Designing a nanobody against a helical face of a bacterial HEPN domain protein

The chemical problem at this site is that greasy and charged side chains sit side by side. The target, a bacterial HEPN domain-containing protein, presents helices on which leucine, methionine and phenylalanine lie among acidic and basic residues. A binder has to cover the nonpolar surface without stranding a charge away from water.

Target sequence: MVDNKFTEQYLIFIVKAKQDLVLVREVLGSNTIAPEILLFHLQQAVEKLIKSLLTYNQVKFPKTHDLDDLVELAEENNIELPPLIERLTELTPYAVETRYAILHDELHDITEMLSETESFLMFVEDRVKMQLNV

Starting nanobody (VHH): QVQLVESGGGLVQAGGSLRLSCAASGYTENLGTMGWYRQAPGKERELVAGIVLRSGSTYYADSVKGRFTISRDNAKNTVYLQMNSLKPEDTAVYYCAAFSSTPDFNYYWGQGTQVTVSS

The predicted pose of the binder on its target:
Amino acid sequence: MVDNKFTEQYLIFIVKAKQDLVLVREVLGSNTIAPEILLFHLQQAVEKLIKSLLTYNQVKFPKTHDLDDLVELAEENNIELPPLIERLTELTPYAVETRYAILHDELHDITEMLSETESFLMFVEDRVKMQLNV
Amino acid sequence: QVQLVESGGGLVQAGGSLRLSCAASGYTENLGTMGWYRQAPGKERELVAGIVLRSGSTYYADSVKGRFTISRDNAKNTVYLQMNSLKPEDTAVYYCAAFSSTPDFNYYWGQGTQVTVSS
């Protein structure tokens, strides 16, 4: 069997989520790049990771950037999500124009949000049966 | 270049307890998450518990919730898995894992430690 059958859509979402995470990592601590741009890419990564789980489980979803809606859909379909997802849904405002999304009392350390998103990636990779070779 | 060393596995009767330890060494500054996987014979490796080192956020598989507790000692670069109320179905090789996105998305694995729960 040819391994390129592993180009399933749920795997493509993971690859693209990793690309968002690479961007955030490479520019973390920049004095010239606005923090909300990094938060936008973290939101994009989380969105893609939830969509990976939905796609793997054959659940159709609307075109939305609202992470709460995607989480609710996953839960309605008995798709397990780790508790840290509650914090990650706080990224939803950064999917759109950030001037409406600045809630400084709810703003998180970008490094911490990156670490949480990377942990979610690890969770998703486990759940979509990606091989984790020893 | 990260090395993980597990300890604490062994043979225990059902209902008993074990505590696994995993010490990380080498270039540990970029580790984001550590956790425990297990693999029973003939089965795929599965994530049992994880902890985000920076925030302390934890995850547990449903099969171990309430019985297992993951914890960290960041000063020692060590994570622990306290396993209580052990069942024969918990029998597996337990692997410590660490995850870093730097420079690439890498998993680092320990050698594995056998946990055997007898009825």
């Amino acid at each position: 069997m040819v391994d390129n059958k592993f180009t399933e859509q749920y795997l493509i979402f993971i690859v693209k989520a990793k690309q968002d995470l690479v961007l955030v990592r490479e520019v973390l601590g920049s004095n010239t790049i606005a923090p909300e741009i990094l938060l936008f890419h973290l939101q994009q990564a989380v969105e893609k990771l939830i969509k990976s789980l939905l796609t793997y489980n054959q659940v159709k979803f609307p075109k939305t950037h609202d992470l709460d809606d995607l989480v609710e859909l996953a839960e309605e379909n008995n798709i397990e999500l780790p508790p840290l997802i509650e914090r990650l849904t706080e990224l939803t405002p950064y999917a759109v124009e950030t001037r409406y999304a600045i809630l400084h009392d709810e703003l998180h350390d970008i490094t911490e949000m990156l670490s949480e998103t990377e942990s979610f990636l690890m969770f998703v990779e486990d759940r979509v049966k990606m091989q984790l070779n020893v | 270049q990260v090395q993980l060393v597990e300890s604490g596995g062994g043979l225990v009767q059902a209902g008993g307890s074990l505590r696994l330890s995993c010490a990380a060494s080498g270039y540990t500054e970029n580790l984001g998450t550590m956790g425990w996987y297990r693999q029973a014979p003939g089965k795929e490796r599965e994530l049992v518990a994880g902890i985000v080192l920076r925030s302390g956020s934890t995850y547990y598989a449903d099969s171990v919730k309430g019985r297992f507790t993951i914890s960290r000692d960041n000063a020692k670069n060590t994570v622990y898995l306290q396993m209580n109320s052990l069942k024969p179905e918990d029998t597996a090789v337990y692997y410590c894992a660490a995850f870093s996105s730097t420079p690439d998305f890498n998993y680092y694995w320990g050698q594995g430690t056998q946990v055997t729960v007898s009825s």

All structures and binding outcomes here are computed, and none is measured. Numbering runs sequentially along each chain, with no antibody scheme applied. Edits are always on the binder, and each variant is built on and compared with the best design so far, which I call the incumbent.

The first variant is L31I+F105Y. L31 in CDR1 has no consistent partner, while F105 in CDR3 lies against the target's K18, L21, V22 and L121. I'd call this pair a winner for predicted binding, and it becomes the incumbent. I31 is still idle. Y105 keeps the ring's contacts and hydrogen bonds to the target's E118, replacing a bond from the binder's S101, which now leans on the target's R25. Tyrosine plausibly suits a greasy patch with an acid at its rim, although the two edits are not separated.

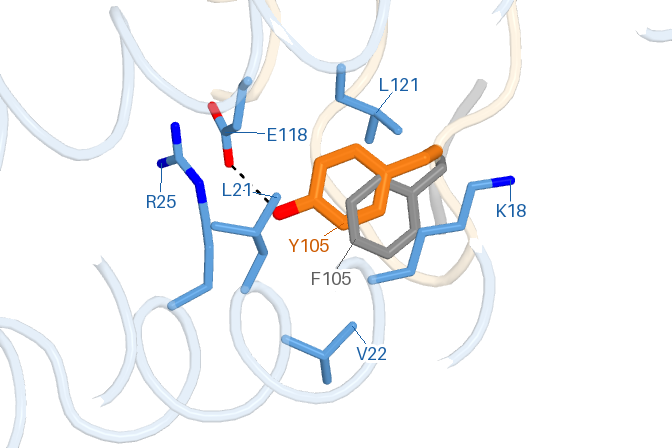
F105Y beside target K18, L21, V22, E118 and L121, with the old side chain gray, the new one orange and target residues blue. These views use one predicted model apiece and draw its polar contacts as dashes; the text counts only contacts that most of the models share.

Next is F99Y+S101D, both in CDR3. F99 touches the target's E118, L121 and M122, and S101 hydrogen bonds to its R25. This variant looks like a far worse binder than the incumbent in the prediction, which yields no reliable pose. The added hydroxyl may be poorly accommodated against nonpolar side chains, or the aspartate may be repelled by the target's E118.

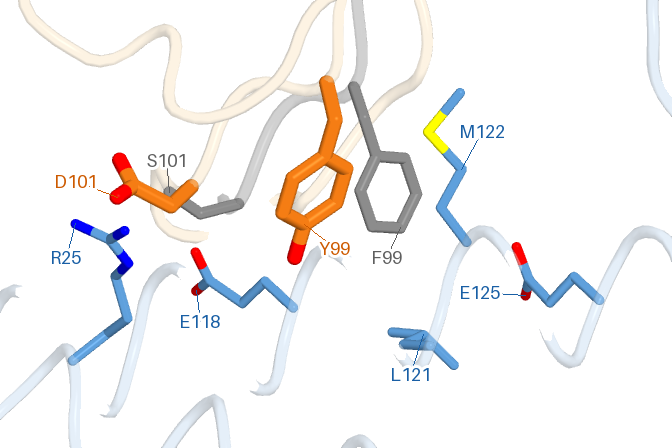
F99Y+S101D laid onto the earlier pose, near target R25, E118, L121 and M122.

D104E+Y105F changes a CDR3 aspartate that just brushes the target's K18 and removes the hydroxyl bonded to its E118. If tested, it is expected to come out behind the incumbent. E104 finds no lasting partner, and F105 keeps the greasy contacts but loses the hydrogen bond. The binder's S101 bonds to that glutamate again, while its R54 loses a salt bridge to the target's D109. This supports a role for the tyrosine hydroxyl, though D104E may share the blame.

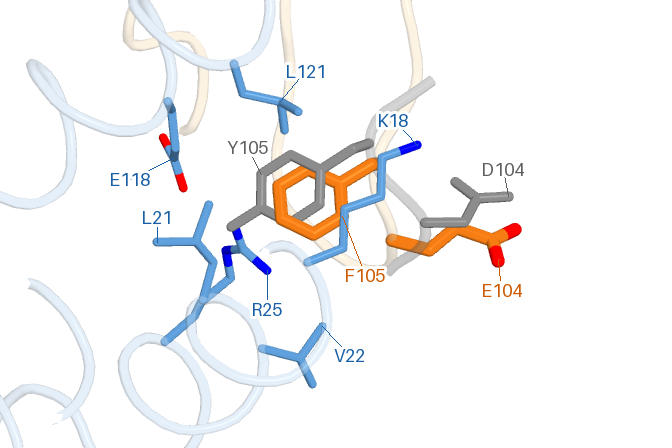
D104E+Y105F with target K18, L21, V22, E118 and L121.

In Y59V+F99Y, the first edit replaces a CDR2 tyrosine that rests on the target's P82 and F123 and hydrogen bonds to its R127. The second again alters the ring over the target's L121 and M122. Assuming the binder acquires both, the modelled complex is far less stable, with no dependable placement. Valine probably cannot span the surface tyrosine covers, but F99Y is also a suspect.

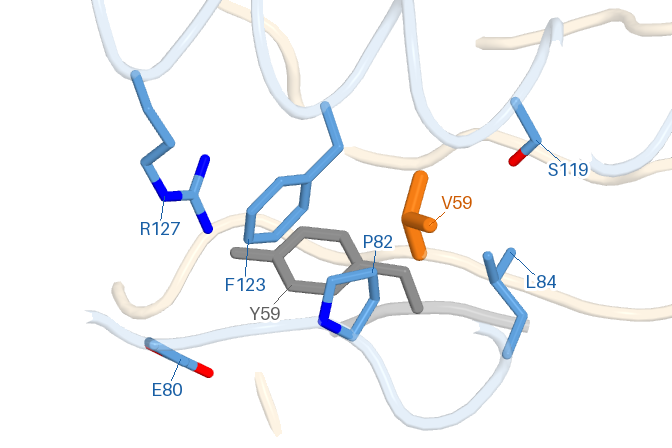
Y59V with target P82, F123 and R127.

T33V+R54L acts on CDR1 and CDR2. T33 sits against the target's S119 and M122, while R54 touches its T111 and E112 and forms the salt bridge to its D109. Bearing these substitutions, the binder is predicted to bind with about unchanged strength, so the incumbent stays. V33, close to threonine in shape, keeps those contacts and adds the target's E118. L54 keeps its neighbors without the salt bridge, and the binder's S101 loses its hydrogen bond. The salt bridge seems dispensable, unless the valine is compensating.

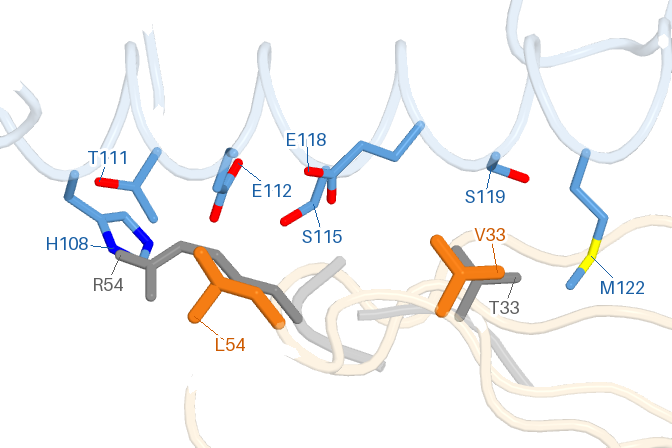
T33V+R54L among target T111, E112, E118, S119 and M122.

Y105F+Y107D edits both the tyrosine bonded to the target's E118 and a CDR3 tyrosine that covers its M122 and L132 and hydrogen bonds to its E125. I'd call this a heavy loser for predicted binding. No convincing complex emerges. Since F105 still docks in earlier designs, I suspect Y107D, which removes nonpolar cover and puts an acid near an acid.

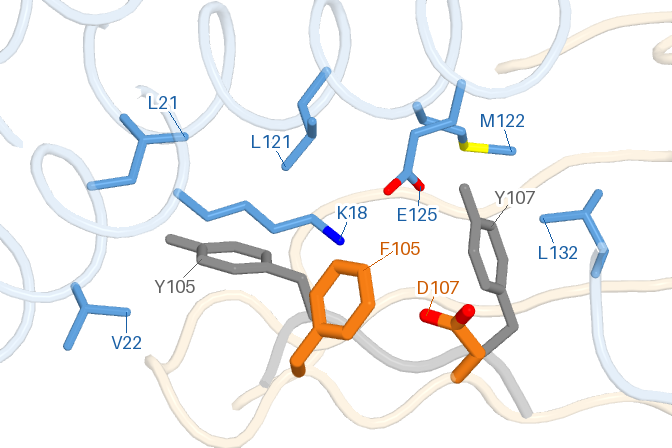
Y105F+Y107D superimposed on the earlier pose, with target L21, L121, M122, E125 and L132.

T33H+S101R enlarges the threonine against the target's S119 and M122 and the serine bonded to its R25. The variant looks like a much worse binder than the incumbent by computation, and its position is unresolved. Histidine may crowd the helix, and the new arginine may be repelled by the target's own.

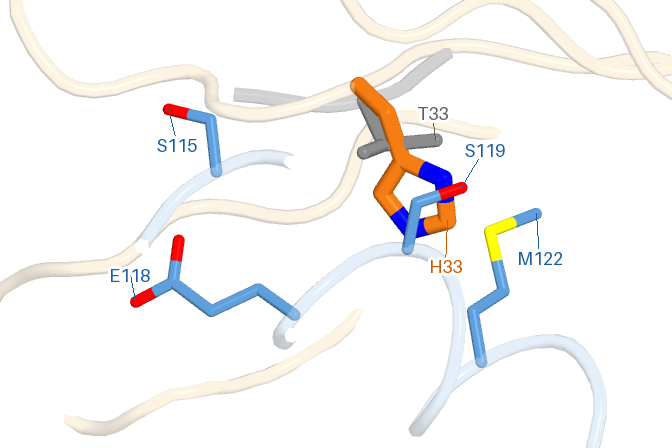
T33H placed on the earlier pose, near target S115, E118, S119 and M122.

T33I+F99N changes two residues that share the target's M122, with F99 also reaching its E118 and L121. If tested, it is predicted to fall far behind the incumbent. The model cannot settle on a pose. Asparagine would put a polar amide on a greasy surface, and isoleucine may be too large where valine fits. Either could be responsible.

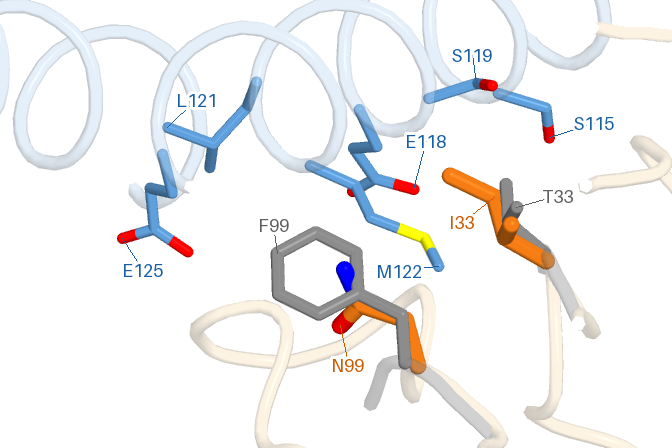
T33I+F99N overlaid on the earlier pose, with target E118, S119, L121 and M122.

S55Y+Y59K stays within CDR2. S55 touches the target's E112 and hydrogen bonds to its E116, and Y59 covers its P82 and F123. Assuming the binder acquires this pair, the complex is expected to be much less stable. No trustworthy structure results. The likely costs are a bulky ring where a short hydrogen bond donor fits, and a lysine that gives up aromatic contact while bringing positive charge toward the target's R127.

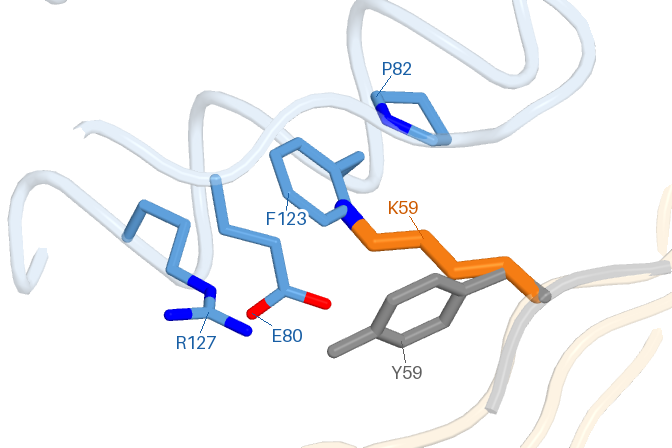
Y59K laid onto the earlier pose, near target E80, P82, F123 and R127.

S57F+Y107Q replaces another CDR2 serine bonded to the target's E116, along with the tyrosine over its M122, E125 and L132. Bearing these edits, the binder is predicted to bind far less strongly, and its orientation is uncertain. Phenylalanine cannot replace the serine's hydrogen bond. Glutamine could still donate one, but would probably cover the methionine and leucine poorly.

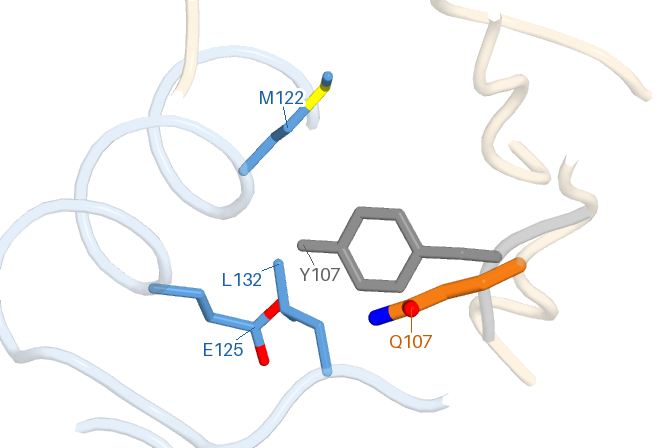
Y107Q set on the earlier pose, with target M122, E125 and L132.

S101E+D104N moves a negative charge along CDR3, from the residue grazing the target's K18 to the one bonded to its R25. I'd call it a big loser for predicted binding. E101 does form a salt bridge with that arginine, but it also lies against the target's E118. N104 remains marginal, and the binder's R54 loses its salt bridge. Repulsion between the glutamates may outweigh the new ion pair. With aspartate and arginine also appearing in poor variants, position 101 seems an awkward place for either charge.

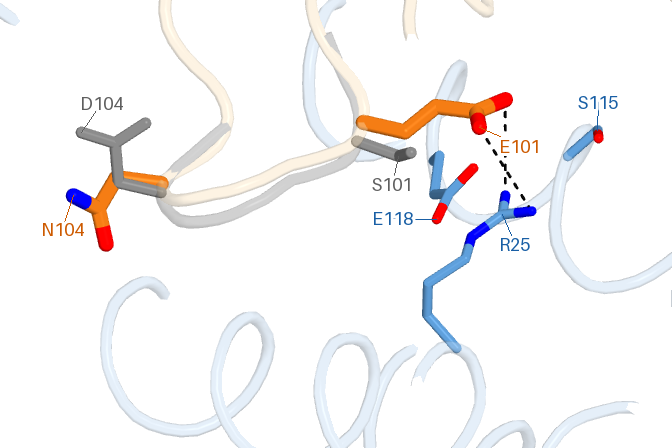
S101E+D104N with target R25, S115 and E118.

Y59S+F99Y shrinks the ring on the target's P82 and F123 and adds a hydroxyl to the ring on its L121 and M122. This variant looks like a far worse binder than the incumbent in the model, with no credible docking. Serine would leave the proline and phenylalanine largely uncovered. Still, neither F99Y nor any edit at 59 has appeared alone, so their costs cannot be separated.

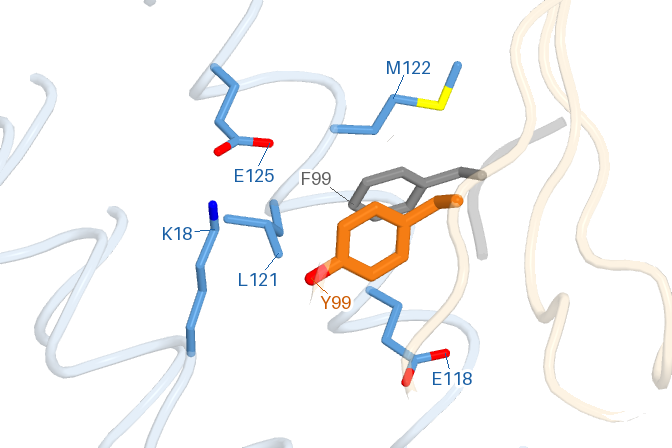
F99Y near target E118, L121, M122 and E125.

G35Y+Y105H replaces a CDR1 glycine that only skims the target's M122, and the tyrosine spanning its K18, L21, V22, E118 and L121. If tested, it is expected to finish well behind the incumbent, by a large margin. The binder adopts a different pose, in which neither new residue holds a consistent contact. A ring at 35 may not fit the original arrangement, and histidine is a smaller, more polar cover for the greasy patch.

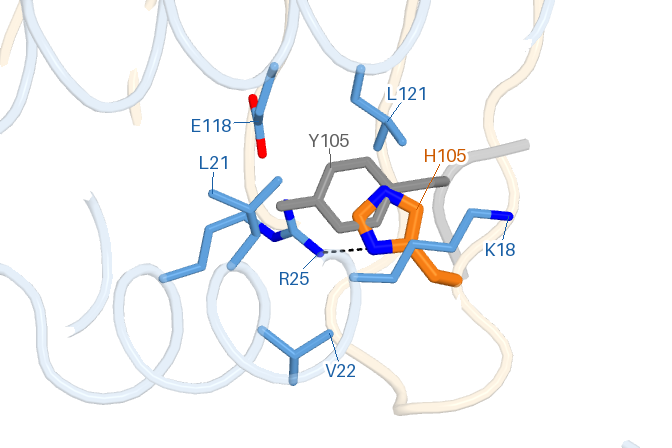
Y105H with target K18, L21, V22, E118 and L121.

V52A+D104G trims a CDR2 valine touching the target's S115 and the aspartate at the edge of its K18. Assuming the binder acquires both, the modelled complex is more stable, and this becomes the incumbent. A52 touches the target's S115 and E116, while G104 makes only glancing contact. The backbones of the binder's E29 and G32 gain hydrogen bonds to the target's R25 and S115, respectively. The binder's R54 loses its salt bridge, and its Y59 loses the bond to the target's R127. Smaller side chains may let the loops settle closer, but neither edit can claim the credit alone.

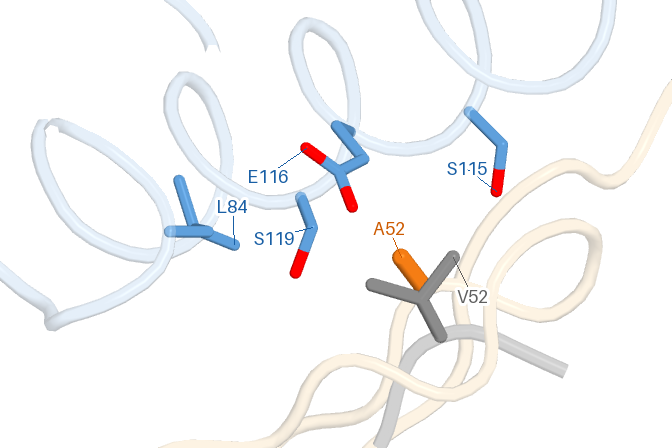
V52A near target L84, S115, E116 and S119.

Next comes T33A+F99L. In the current incumbent, T33 touches the target's E118 and hydrogen bonds to its S119, and F99 lies on its L121 and M122. Bearing these substitutions, the binder is predicted to bind more strongly, so both are carried forward. A33 and L99 keep the same neighbors, although the threonine's hydrogen bond is gone. The binder's Y105 gains a backbone hydrogen bond to the target's K18, while its W109 loses one to the target's N133. Leucine stays fully nonpolar, unlike tyrosine or asparagine, and less bulk at both positions may improve the fit.

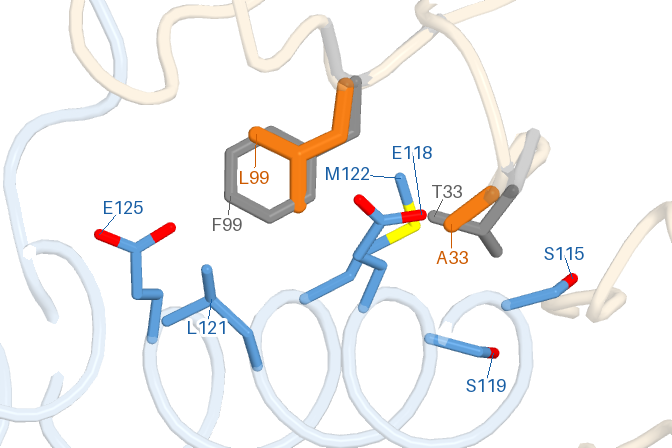
T33A+F99L with target E118, S119, L121 and M122.

G32E+Y105D changes the CDR1 glycine whose backbone bonds to the target's S115, and the tyrosine that covers its L21, V22 and L121 and bonds to its K18 and E118. I'd call this a severe loser for predicted binding. The model offers no reliable complex. Aspartate would strip the greasy patch of its cover and face a glutamate, while a side chain at 32 may obstruct the close backbone approach.

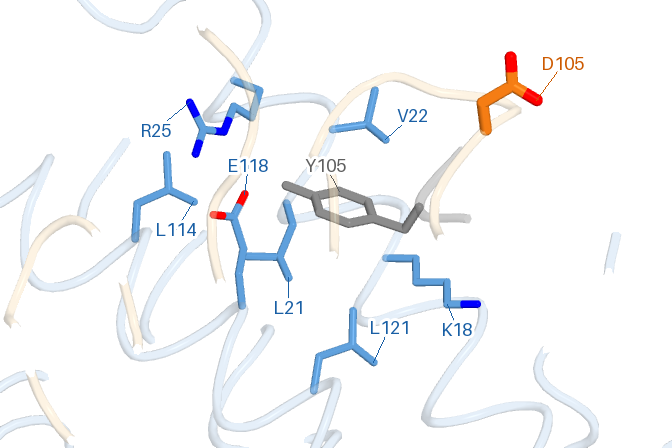
G32E+Y105D laid onto the earlier pose, showing Y105D near target K18, L21, V22, E118 and L121.

The best design overall carries L31I+T33A+V52A+F99L+D104G+F105Y. Its predicted binding is far better than that of the starting nanobody, and its interface is modelled with confidence.

Final sequence: QVQLVESGGGLVQAGGSLRLSCAASGYTENIGAMGWYRQAPGKERELVAGIALRSGSTYYADSVKGRFTISRDNAKNTVYLQMNSLKPEDTAVYYCAALSSTPGYNYYWGQGTQVTVSS

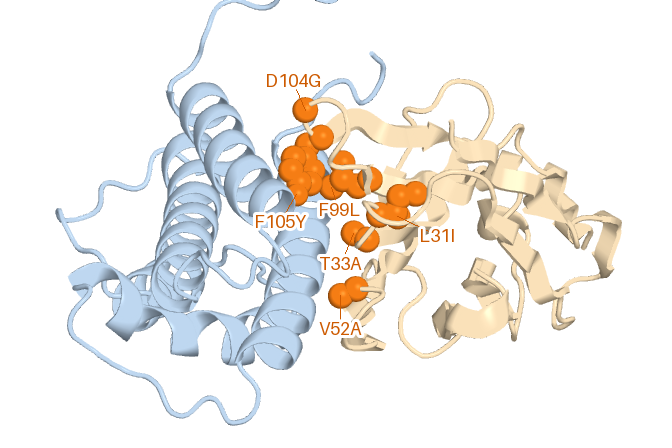
The final complex, with the target pale blue, the binder pale orange and side chains that differ from the start as orange spheres.

The predictions favor nonpolar cover with hydroxyls at its edges, with the caveat that every edit came paired with another. The binder's Y105 covers the target's L21, V22 and L121 while bonding to its E118, and the binder's Y107 covers the target's M122 and L132 while bonding to its E125. The binder's Y59 supplies a ring for the target's P82 and F123. Position 99 appears to want a purely nonpolar side chain, with leucine in the best design.

Around these anchors, the predictions favor small binder residues: alanine at 33 and 52, glycine at 32, 35 and 104, serine at 101, and serines at 55 and 57 to bond with the target's E116. They disfavor bulk at those positions, polar groups at 99, charge at 101 and loss of the anchoring rings. Salt bridges seem secondary here, particularly when making one brings an acid up against the target's own glutamates.